Biochemist: The target is a DUF7124 domain-containing protein from Halococcus salifodinae, with this sequence: MTLAVDLAALHRLQNPRAVVVDTRQWAQHVGIVAKDSDAAVGFTTRHVIRRDFPRNSCDRKTALKNAHSRFKTDRHVYVGVEDSRILAEGSEWEFLYVETAAEMAGWLLGDDTCDDRTLRARLRKLF

The binder is a nanobody, which starts as: QVQLQESGGGLVQPGGSLRLSCAASGTTSRLNFMGWYRQAPGKERELVASIFTARGIRYAESVEGRFTISRDNVKNTLYLQMNSLKPEDTAMYYCRDFLTKSWGQGTQVTVSS

Structure prediction before any mutation:
């Protein structure tokens, strides 16, 4: 299968490099798509993440369309957040919320609550 | 659209075994991105086992080593082999397709002496 992960979805995960390495155990092609292509380059460089697509700076819808044309696998899955879902509608991409993917795969979500344990964890992680 | 029907539940003694089946009808057929959940009385549903592909298998810590998820793509059926059953495993068991967010109707597993 071909897997696209939205950069916003990666930001919600505690260990994004480990997550991408894990996905390569079961996906033949792994890409990272973002509203801001420069942010994706910076993130993947900082976290030492290799991605298979996009090849060029482009919007997310174009990246998904081009990847579907390039990678003829049996399934195309897009992991994203709420504002990502519309990009998969009417396309060959099957959409999966990052929270659901994390539940399935045992990936740890980042700190996004205000409780005392969560606040201390966030302070240690340099949000 | 996927429709899911669980079967194979029942009453067993502690240490016993059951095999749950989830018959999938509809289109997706590869039985990828599926899982088994359980819900004990007064508790929330919890993920027990999930399968992305043949190599993408995960288990809850409480069942690891005792439960095995598997699939038969010819029969379009997802399985949960449950061994060394404990009273704590008593619950309604559901299969789920994560991509369509479909649930089955559930099958009851009761472990008591």
């Amino acid at each position: 299968m071909t897997l696209a992960v939205d950069l916003a979805a990666l930001h919600r995960l505690q260990n994004p490099r480990a997550v991408v390495v894990d996905t390569r155990q079961w996906a033949q092609h792994v890409g990272i798509v973002a509203k801001d292509s420069d942010a994706a380059v910076g993130f993947t460089t900082r976290h030492v993440i290799r991605r298979d697509f996009p090849r060029n700076s482009c919007d997310r819808k174009t990246a998904l369309k081009n990847a579907h044309s390039r990678f003829k696998t049996d399934r195309h899955v897009y992991v994203g957040v709420e504002d990502s879902r519309i990009l998969a509608e009417g396309s060959e991409w099957e959409f999966l919320y990052v929270e659901t993917a994390a539940e399935m795969a045992g990936w740890l979500l980042g700190d996004d609550t205000c409780d005392d344990r969560t606040l201390r964890a966030r302070l240690r992680k340099l949000f | 659209q996927v429709q899911l029907q669980e079967s194979g539940g029942g009453l067993v003694q502690p240490g016993g075994s059951l095999r749950l089946s989830c018959a999938a009808s509809g289109t997706t057929s590869r039985l990828n991105f599926m899982g088994w959940y359980r819900q004990a009385p007064g508790k929330e549903r919890e993920l027990v086992a999930s399968i992305f592909t043949a190599r993408g298998i995960r288990y809850a810590e409480s069942v690891e080593g005792r439960f095995t998820i598997s699939r038969d793509n010819v029969k379009n059926t997802l399985y949960l082999q449950m061994n060394s059953l404990k009273p704590e495993d008593t619950a309604m068991y559901y299969c789920r397709d994560f991509l369509t967010k479909s649930w089955g109707q559930g099958t009851q597993v009761t472990v008591s002496s």

How does it sit on the target?

Structural biologist: The prediction cannot place it with any certainty, so there are no starting contacts to rely on. All the structures and outcomes here are computed, and none has been checked by experiment. Residues are numbered sequentially along each chain, without an antibody numbering scheme. Each variant is compared with the working design, meaning the best so far.

Biochemist: What does L99W/K101W do, with two tryptophans in CDR3?

Structural biologist: Predicted affinity falls. Tryptophan offers a broad surface for packing, but neither this variant nor the start has a dependable pose, so contacts cannot explain the decline. Neither edit is kept.

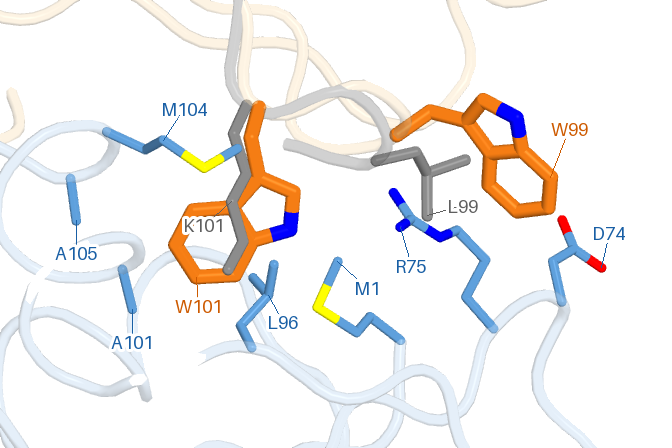
L99W/K101W is shown with target M1, R75, L96 and M104, with old side chains in gray, new ones in orange and target residues in blue. Dashes in these pictures mark polar contacts in a single prediction; some don't hold up in repeat predictions, and the text doesn't count them.

Biochemist: And R96N, at the base of CDR3?

Structural biologist: Predicted affinity is about the same. A long, positive side chain becomes a shorter, neutral one, and the nanobody's placement is uncertain either way. The working design keeps R96.

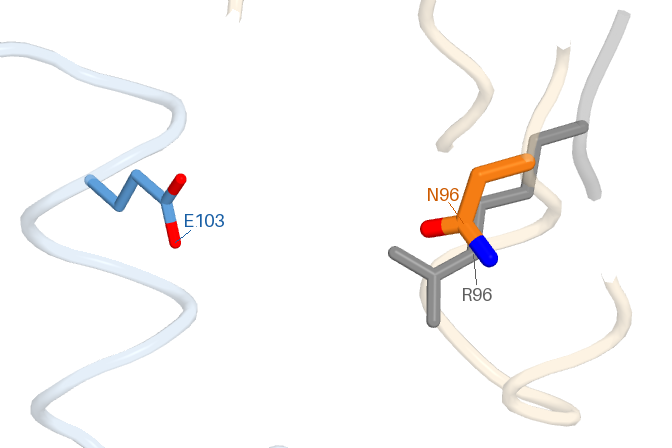
The binder edit R96N is shown with target E103.

Biochemist: What about S50R in CDR2?

Structural biologist: Predicted binding is weaker. Arginine adds bulk and charge where there was a small hydroxyl group, but without a credible pose before or after, I cannot say what it meets. The starting sequence remains the working design.

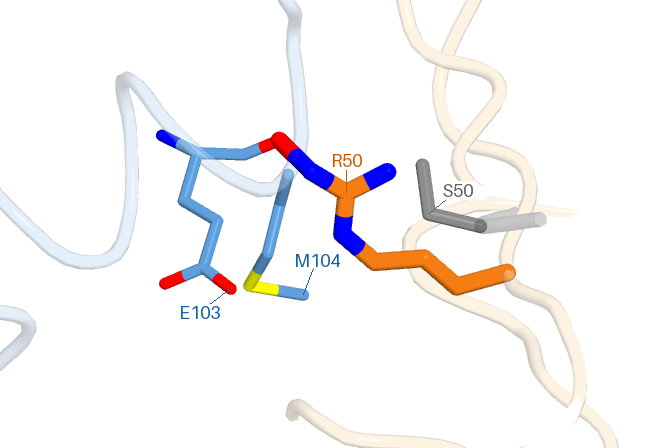
S50R appears with target E103 and M104.

Biochemist: How does T53L/G56H fare in the same loop?

Structural biologist: Predicted affinity is lower. Both edits enlarge a residue, and replacing glycine also restricts the backbone. The binding position stays unresolved, and the two effects cannot be separated. Both edits are dropped.

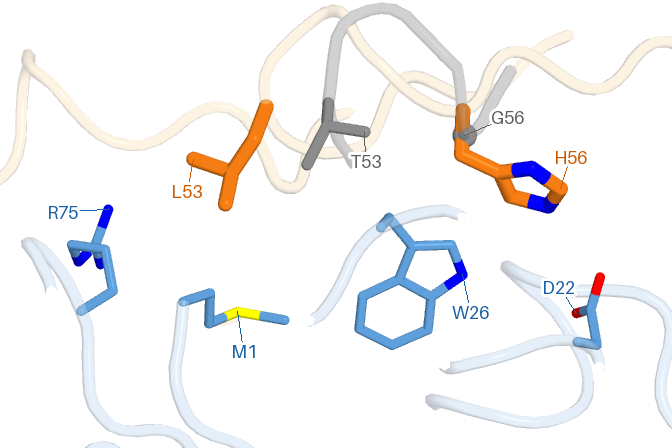
T53L/G56H is drawn with target M1, D22, W26 and R75.

Biochemist: What happens with K101L in CDR3?

Structural biologist: The modelled interface improves. The nanobody now takes a defined position, with its L101 resting against Y97 on a target strand. Leucine probably suits that aromatic surface better than charged lysine does. Tryptophan here produced no such pose, although it is bulkier and came with another edit. K101L enters the working design.

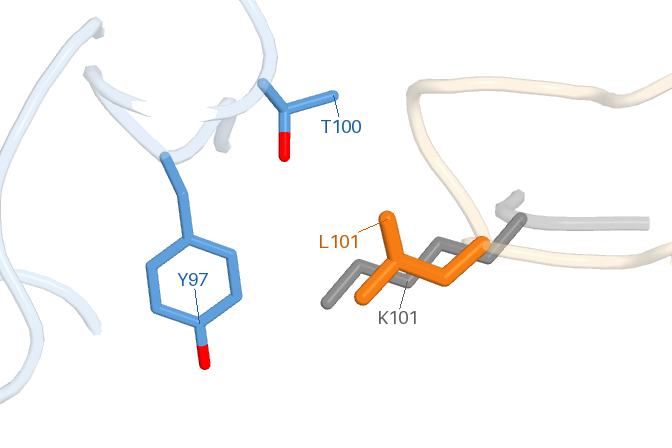
K101L is shown with target Y97 and T100.

Biochemist: On that background, what does T53L do alone?

Structural biologist: Predicted affinity falls sharply. Binder T53 lies against W26 on a target helix, and with leucine the complex is no longer reliably predicted. The site may lack room for the longer side chain, or threonine may help shape CDR2. T53 stays.

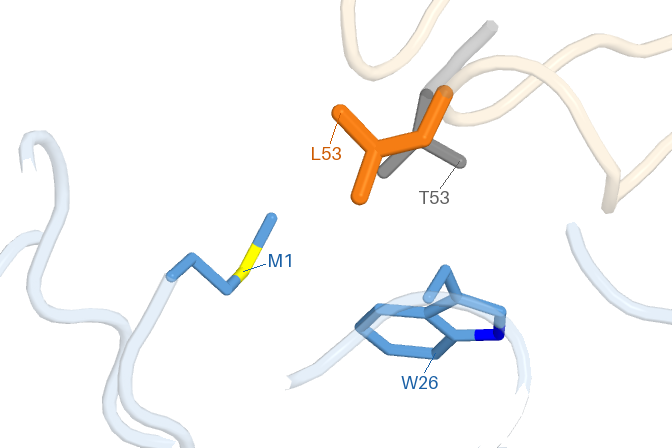
T53L appears with target M1 and W26.

Biochemist: And its neighbour, with F52R?

Structural biologist: Predicted binding is far weaker. Binder F52 covers target W26, M104 and A105, a nonpolar patch formed by helical residues, and the arginine variant has no settled placement. Burying a charge there would plausibly be costly. The edit is discarded.

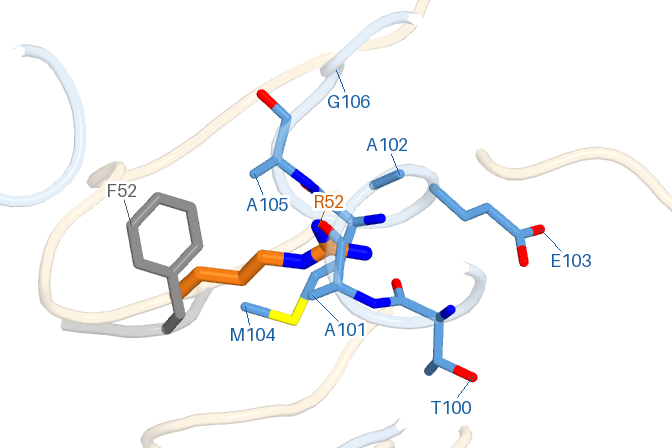
F52R is overlaid on the earlier design's pose, with target residues T100 through G106.

Biochemist: What about R58S, further along CDR2?

Structural biologist: The modelled interface deteriorates badly. Binder R58 hydrogen-bonds to the backbone of target A105 and lies along A105 and G106. With serine the pose becomes uncertain, presumably because so short a side chain cannot reach that backbone. R58 is retained.

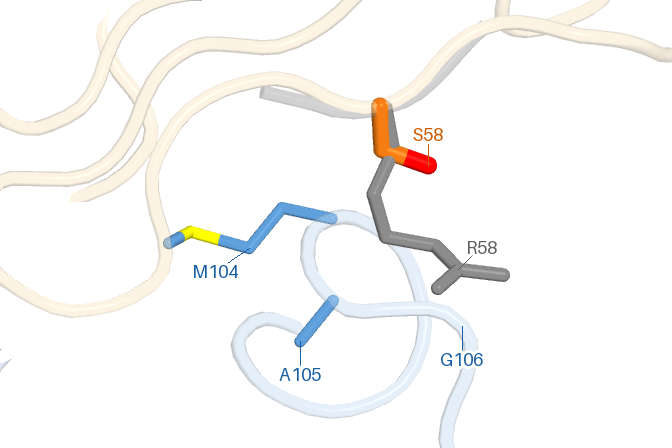
R58S is overlaid on the earlier design's pose, with target M104, A105 and G106.

Biochemist: How does F98L in CDR3 compare?

Structural biologist: Predicted affinity is much lower. The ring of binder F98 presses against target T100 and M104, and the leucine variant loses its defined position. Since leucine is also hydrophobic, I infer that the ring's size or flat shape matters. F98 remains.

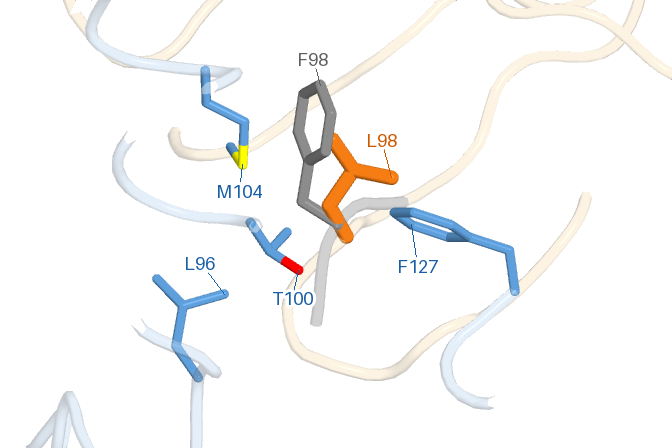
F98L is drawn with target L96, T100, M104 and F127.

Biochemist: And F33Q/F98L, which adds a CDR1 edit?

Structural biologist: Predicted binding is far weaker than for the working design. Binder F33 reaches target M1, R75, V77, L96 and M104, a largely nonpolar surface that glutamine would probably suit poorly. Without the two rings, no trustworthy pose emerges. F98L is already very damaging alone, however, so the cost of F33Q is unknown. Neither is kept.

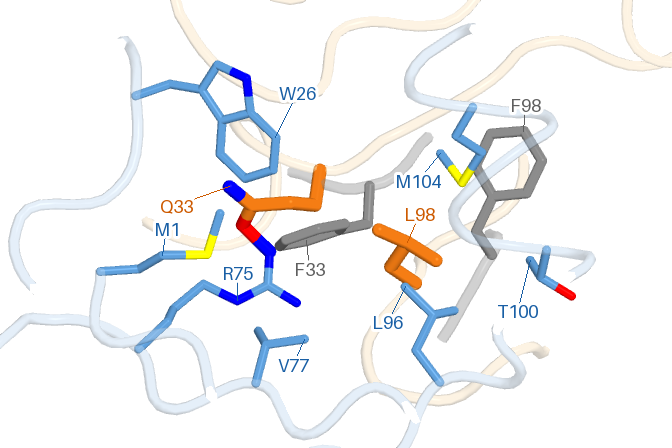
F33Q/F98L appears with target M1, W26, R75, V77, L96, T100 and M104.

Biochemist: What comes of S29Y/F52M, in CDR1 and CDR2?

Structural biologist: Predicted affinity rises. Binder position 29 makes no consistent target contact as serine or tyrosine. Binder M52 still meets target W26 and M104, though it loses phenylalanine's contact with A105, and binder S50 stops packing against target M104. Those losses do not explain a gain. Flexible methionine may fit more comfortably, or tyrosine may act indirectly, but neither edit is isolated. Both are carried forward.

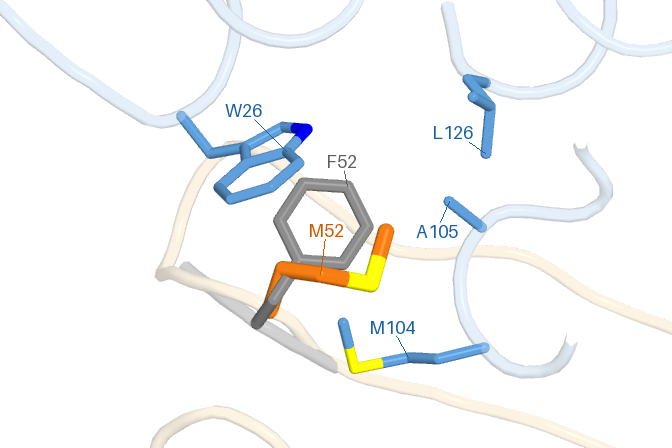
F52M is shown with target W26, M104, A105 and L126, with the old binder overlaid on the new pose.

Biochemist: What about T53F/L99Y, putting rings into CDR2 and CDR3?

Structural biologist: There is a large fall in predicted affinity. In the working design, T53 only grazes target M1 and W26, while binder L99 sits on target strand residues E94 and L96. The variant cannot be placed with confidence. Crowding at position 53 would agree with the T53L result, but either ring could be responsible. Both edits are left behind.

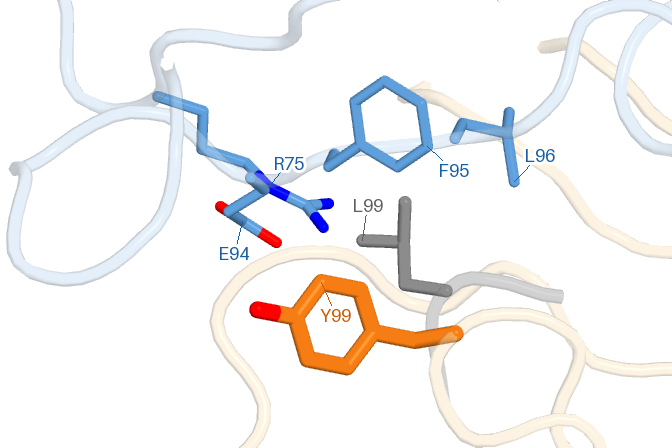
L99Y is drawn with target R75, E94, F95 and L96.

Biochemist: And R96T/F98I, both in CDR3?

Structural biologist: The modelled interface deteriorates severely. Binder R96 forms a salt bridge with target E103, next to where binder F98 covers target T100 and M104. The edits remove both the charge and the ring, and the pose becomes unreliable. Either loss could matter. The neutral result for R96N is little guide, because that background had no established interface to lose. The working design is unchanged.

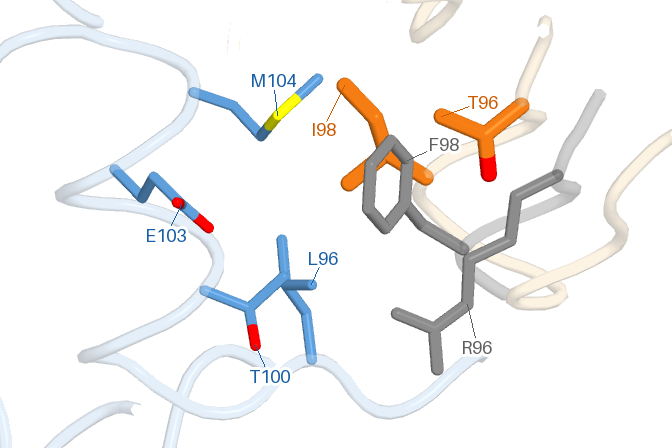
R96T/F98I appears with target L96, T100, E103 and M104.

Biochemist: What does S50M do in CDR2?

Structural biologist: Predicted binding becomes much weaker. Binder S50 makes a hydrogen bond to the backbone of target M104, and with methionine there is no convincing arrangement of the complex. The position seems to call for a small side chain with a hydroxyl, which would also fit S50R. Serine stays.

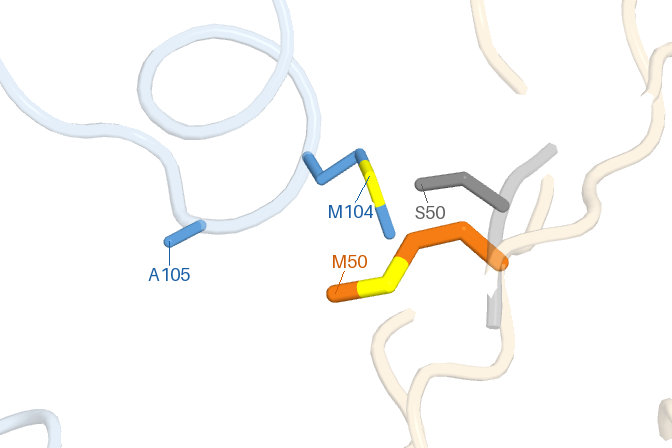
S50M is shown with target M104 and A105.

Biochemist: How about M52L?

Structural biologist: Predicted affinity is lower. Leucine touches target W26 and M104 just as methionine does, and binder R58 even gains a salt bridge with target D22, so the contacts do not account for the result. Leucine's branched shape may fit the patch less well. The edit is not adopted.

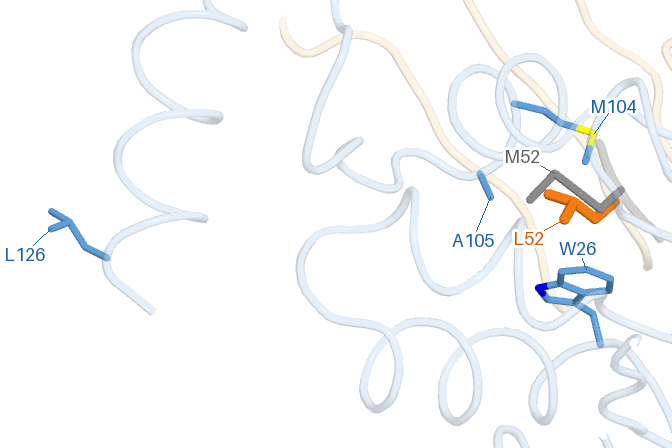
M52L is drawn with target W26, M104, A105 and L126.

Biochemist: And N32D in CDR1?

Structural biologist: Predicted affinity rises substantially. Binder N32 already lies against R75 on a target strand. Aspartate keeps that contact and adds a salt bridge, while binder S50 regains its packing against target M104. The likely advantage is a complementary charge with almost no change in size or shape. D32 joins the working design.

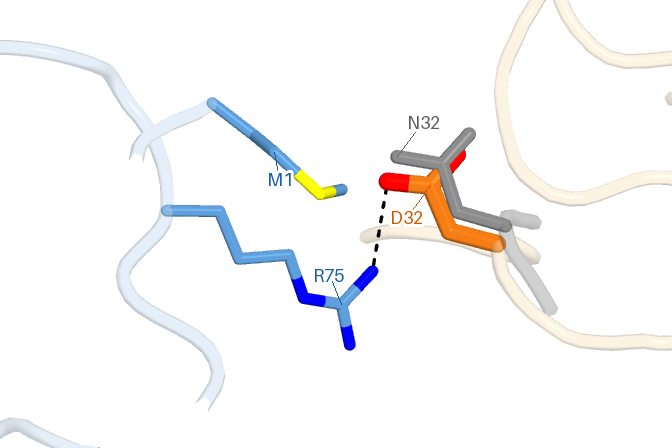
N32D appears with target M1 and R75.

Biochemist: What happens with M52P?

Structural biologist: Predicted binding is stronger. In the current working design, M52 touches target W26, M104 and A105, and proline keeps the first two. Elsewhere, binder R55 comes to rest against target Q25, and binder T53 loses contact with target M1. Proline is nonpolar and restricts the backbone, so it may hold CDR2 in a useful shape while still covering the patch. P52 is carried forward.

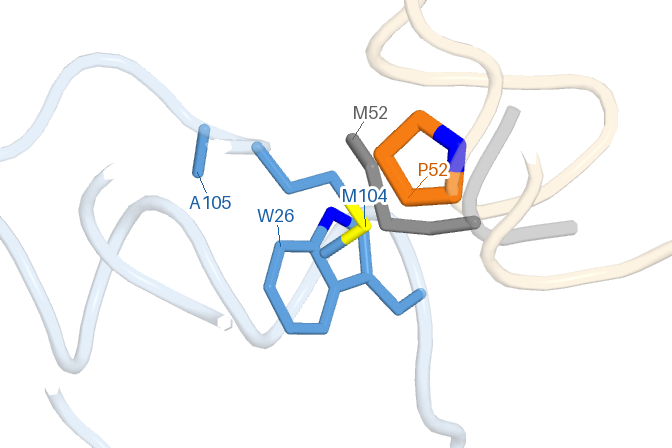
M52P is shown with target W26, M104 and A105.

Biochemist: How does D32A/L99P fare, across CDR1 and CDR3?

Structural biologist: Predicted affinity falls steeply. Alanine gives up the salt bridge from binder D32 to target R75 and only brushes that arginine. Binder L99 had been seated on target L96, whereas proline merely skims target R75, E94, F95 and L96.

The binder also loses the salt bridge from its R96 to target E103 and the packing of its L101 against target Y97, which suggests that proline disturbs CDR3. A like-charge approach between binder R30 and target R75 disappears too, evidently without making up the loss. I cannot divide the damage between the edits, and neither is kept.

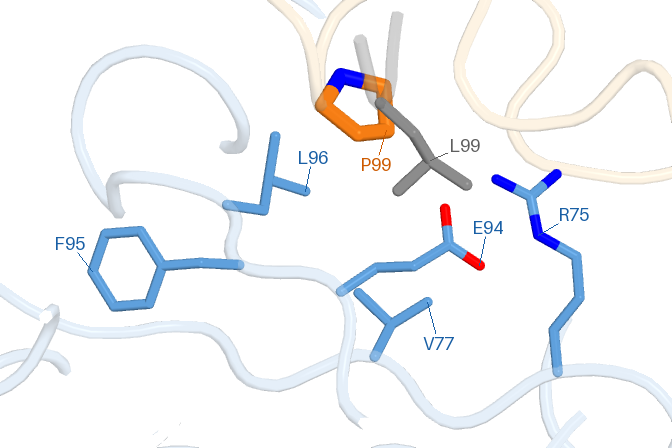
L99P is drawn with target R75, V77, E94, F95 and L96.

Biochemist: And serine at both positions, D32S/L99S?

Structural biologist: The modelled interface deteriorates greatly. Serine has neither the charge to pair with target R75 nor the nonpolar bulk to cover target L96, and the nanobody's placement becomes uncertain. Replacing this pair is therefore costly even without a proline, though the two contributions remain entangled. The working design keeps D32 and L99.

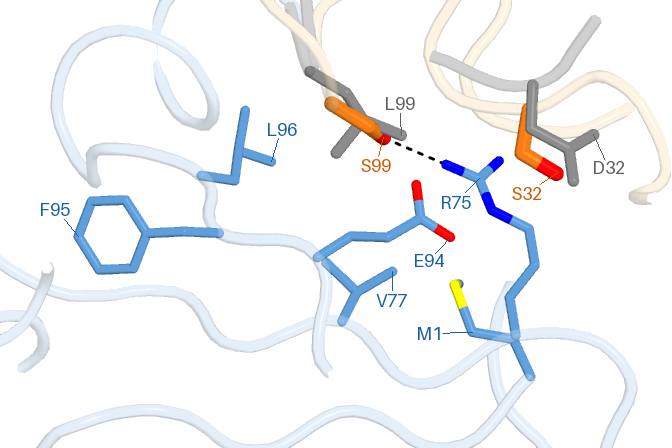
D32S/L99S appears with target M1, R75, V77, E94, F95 and L96.

Biochemist: Which design comes out best overall?

Structural biologist: The one carrying S29Y/N32D/F52P/K101L relative to the start. Its predicted affinity is far higher than the starting design's, and its interface is confidently modelled. Its sequence is: QVQLQESGGGLVQPGGSLRLSCAASGTTYRLDFMGWYRQAPGKERELVASIPTARGIRYAESVEGRFTISRDNVKNTLYLQMNSLKPEDTAMYYCRDFLTLSWGQGTQVTVSS

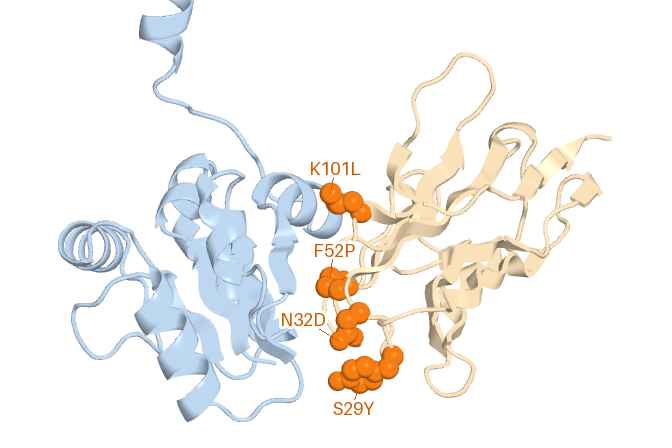
The whole final complex is shown with the target in pale blue, the binder in pale orange and the side chains that differ from the start as orange spheres.

Biochemist: So what does this target want from a binder?

Structural biologist: The predictions favor a nonpolar centre built around target M104, which is met by binder F33, L47, P52 and F98. Binder F33 also spans target M1, W26, V77 and L96. The case for an aromatic ring is direct at binder position 98 and less certain at 33. At position 52, proline does best, methionine beats leucine and arginine does very poorly, so shape appears to count alongside hydrophobicity. Binder L99 and L101 extend the packing onto target strand residues L96 and Y97.

Around that centre, they favor matched charges and hydrogen bonds. The clearest gain comes from an acidic residue at binder position 32, facing target R75. Binder R96 pairs with target E103, which also takes a hydrogen bond from the nanobody's framework Y37. Binder R30 pairs with target D74, although it sits near the like charge of target R75. The binder's small S50 and long R58 hydrogen-bond to the target backbone at M104 and A105, respectively.

On the binder, the predictions argue against enlarging positions 50 or 53, placing a positive charge at 52, shortening R58, trading the F98 ring for an aliphatic side chain, or giving up D32 and L99 together.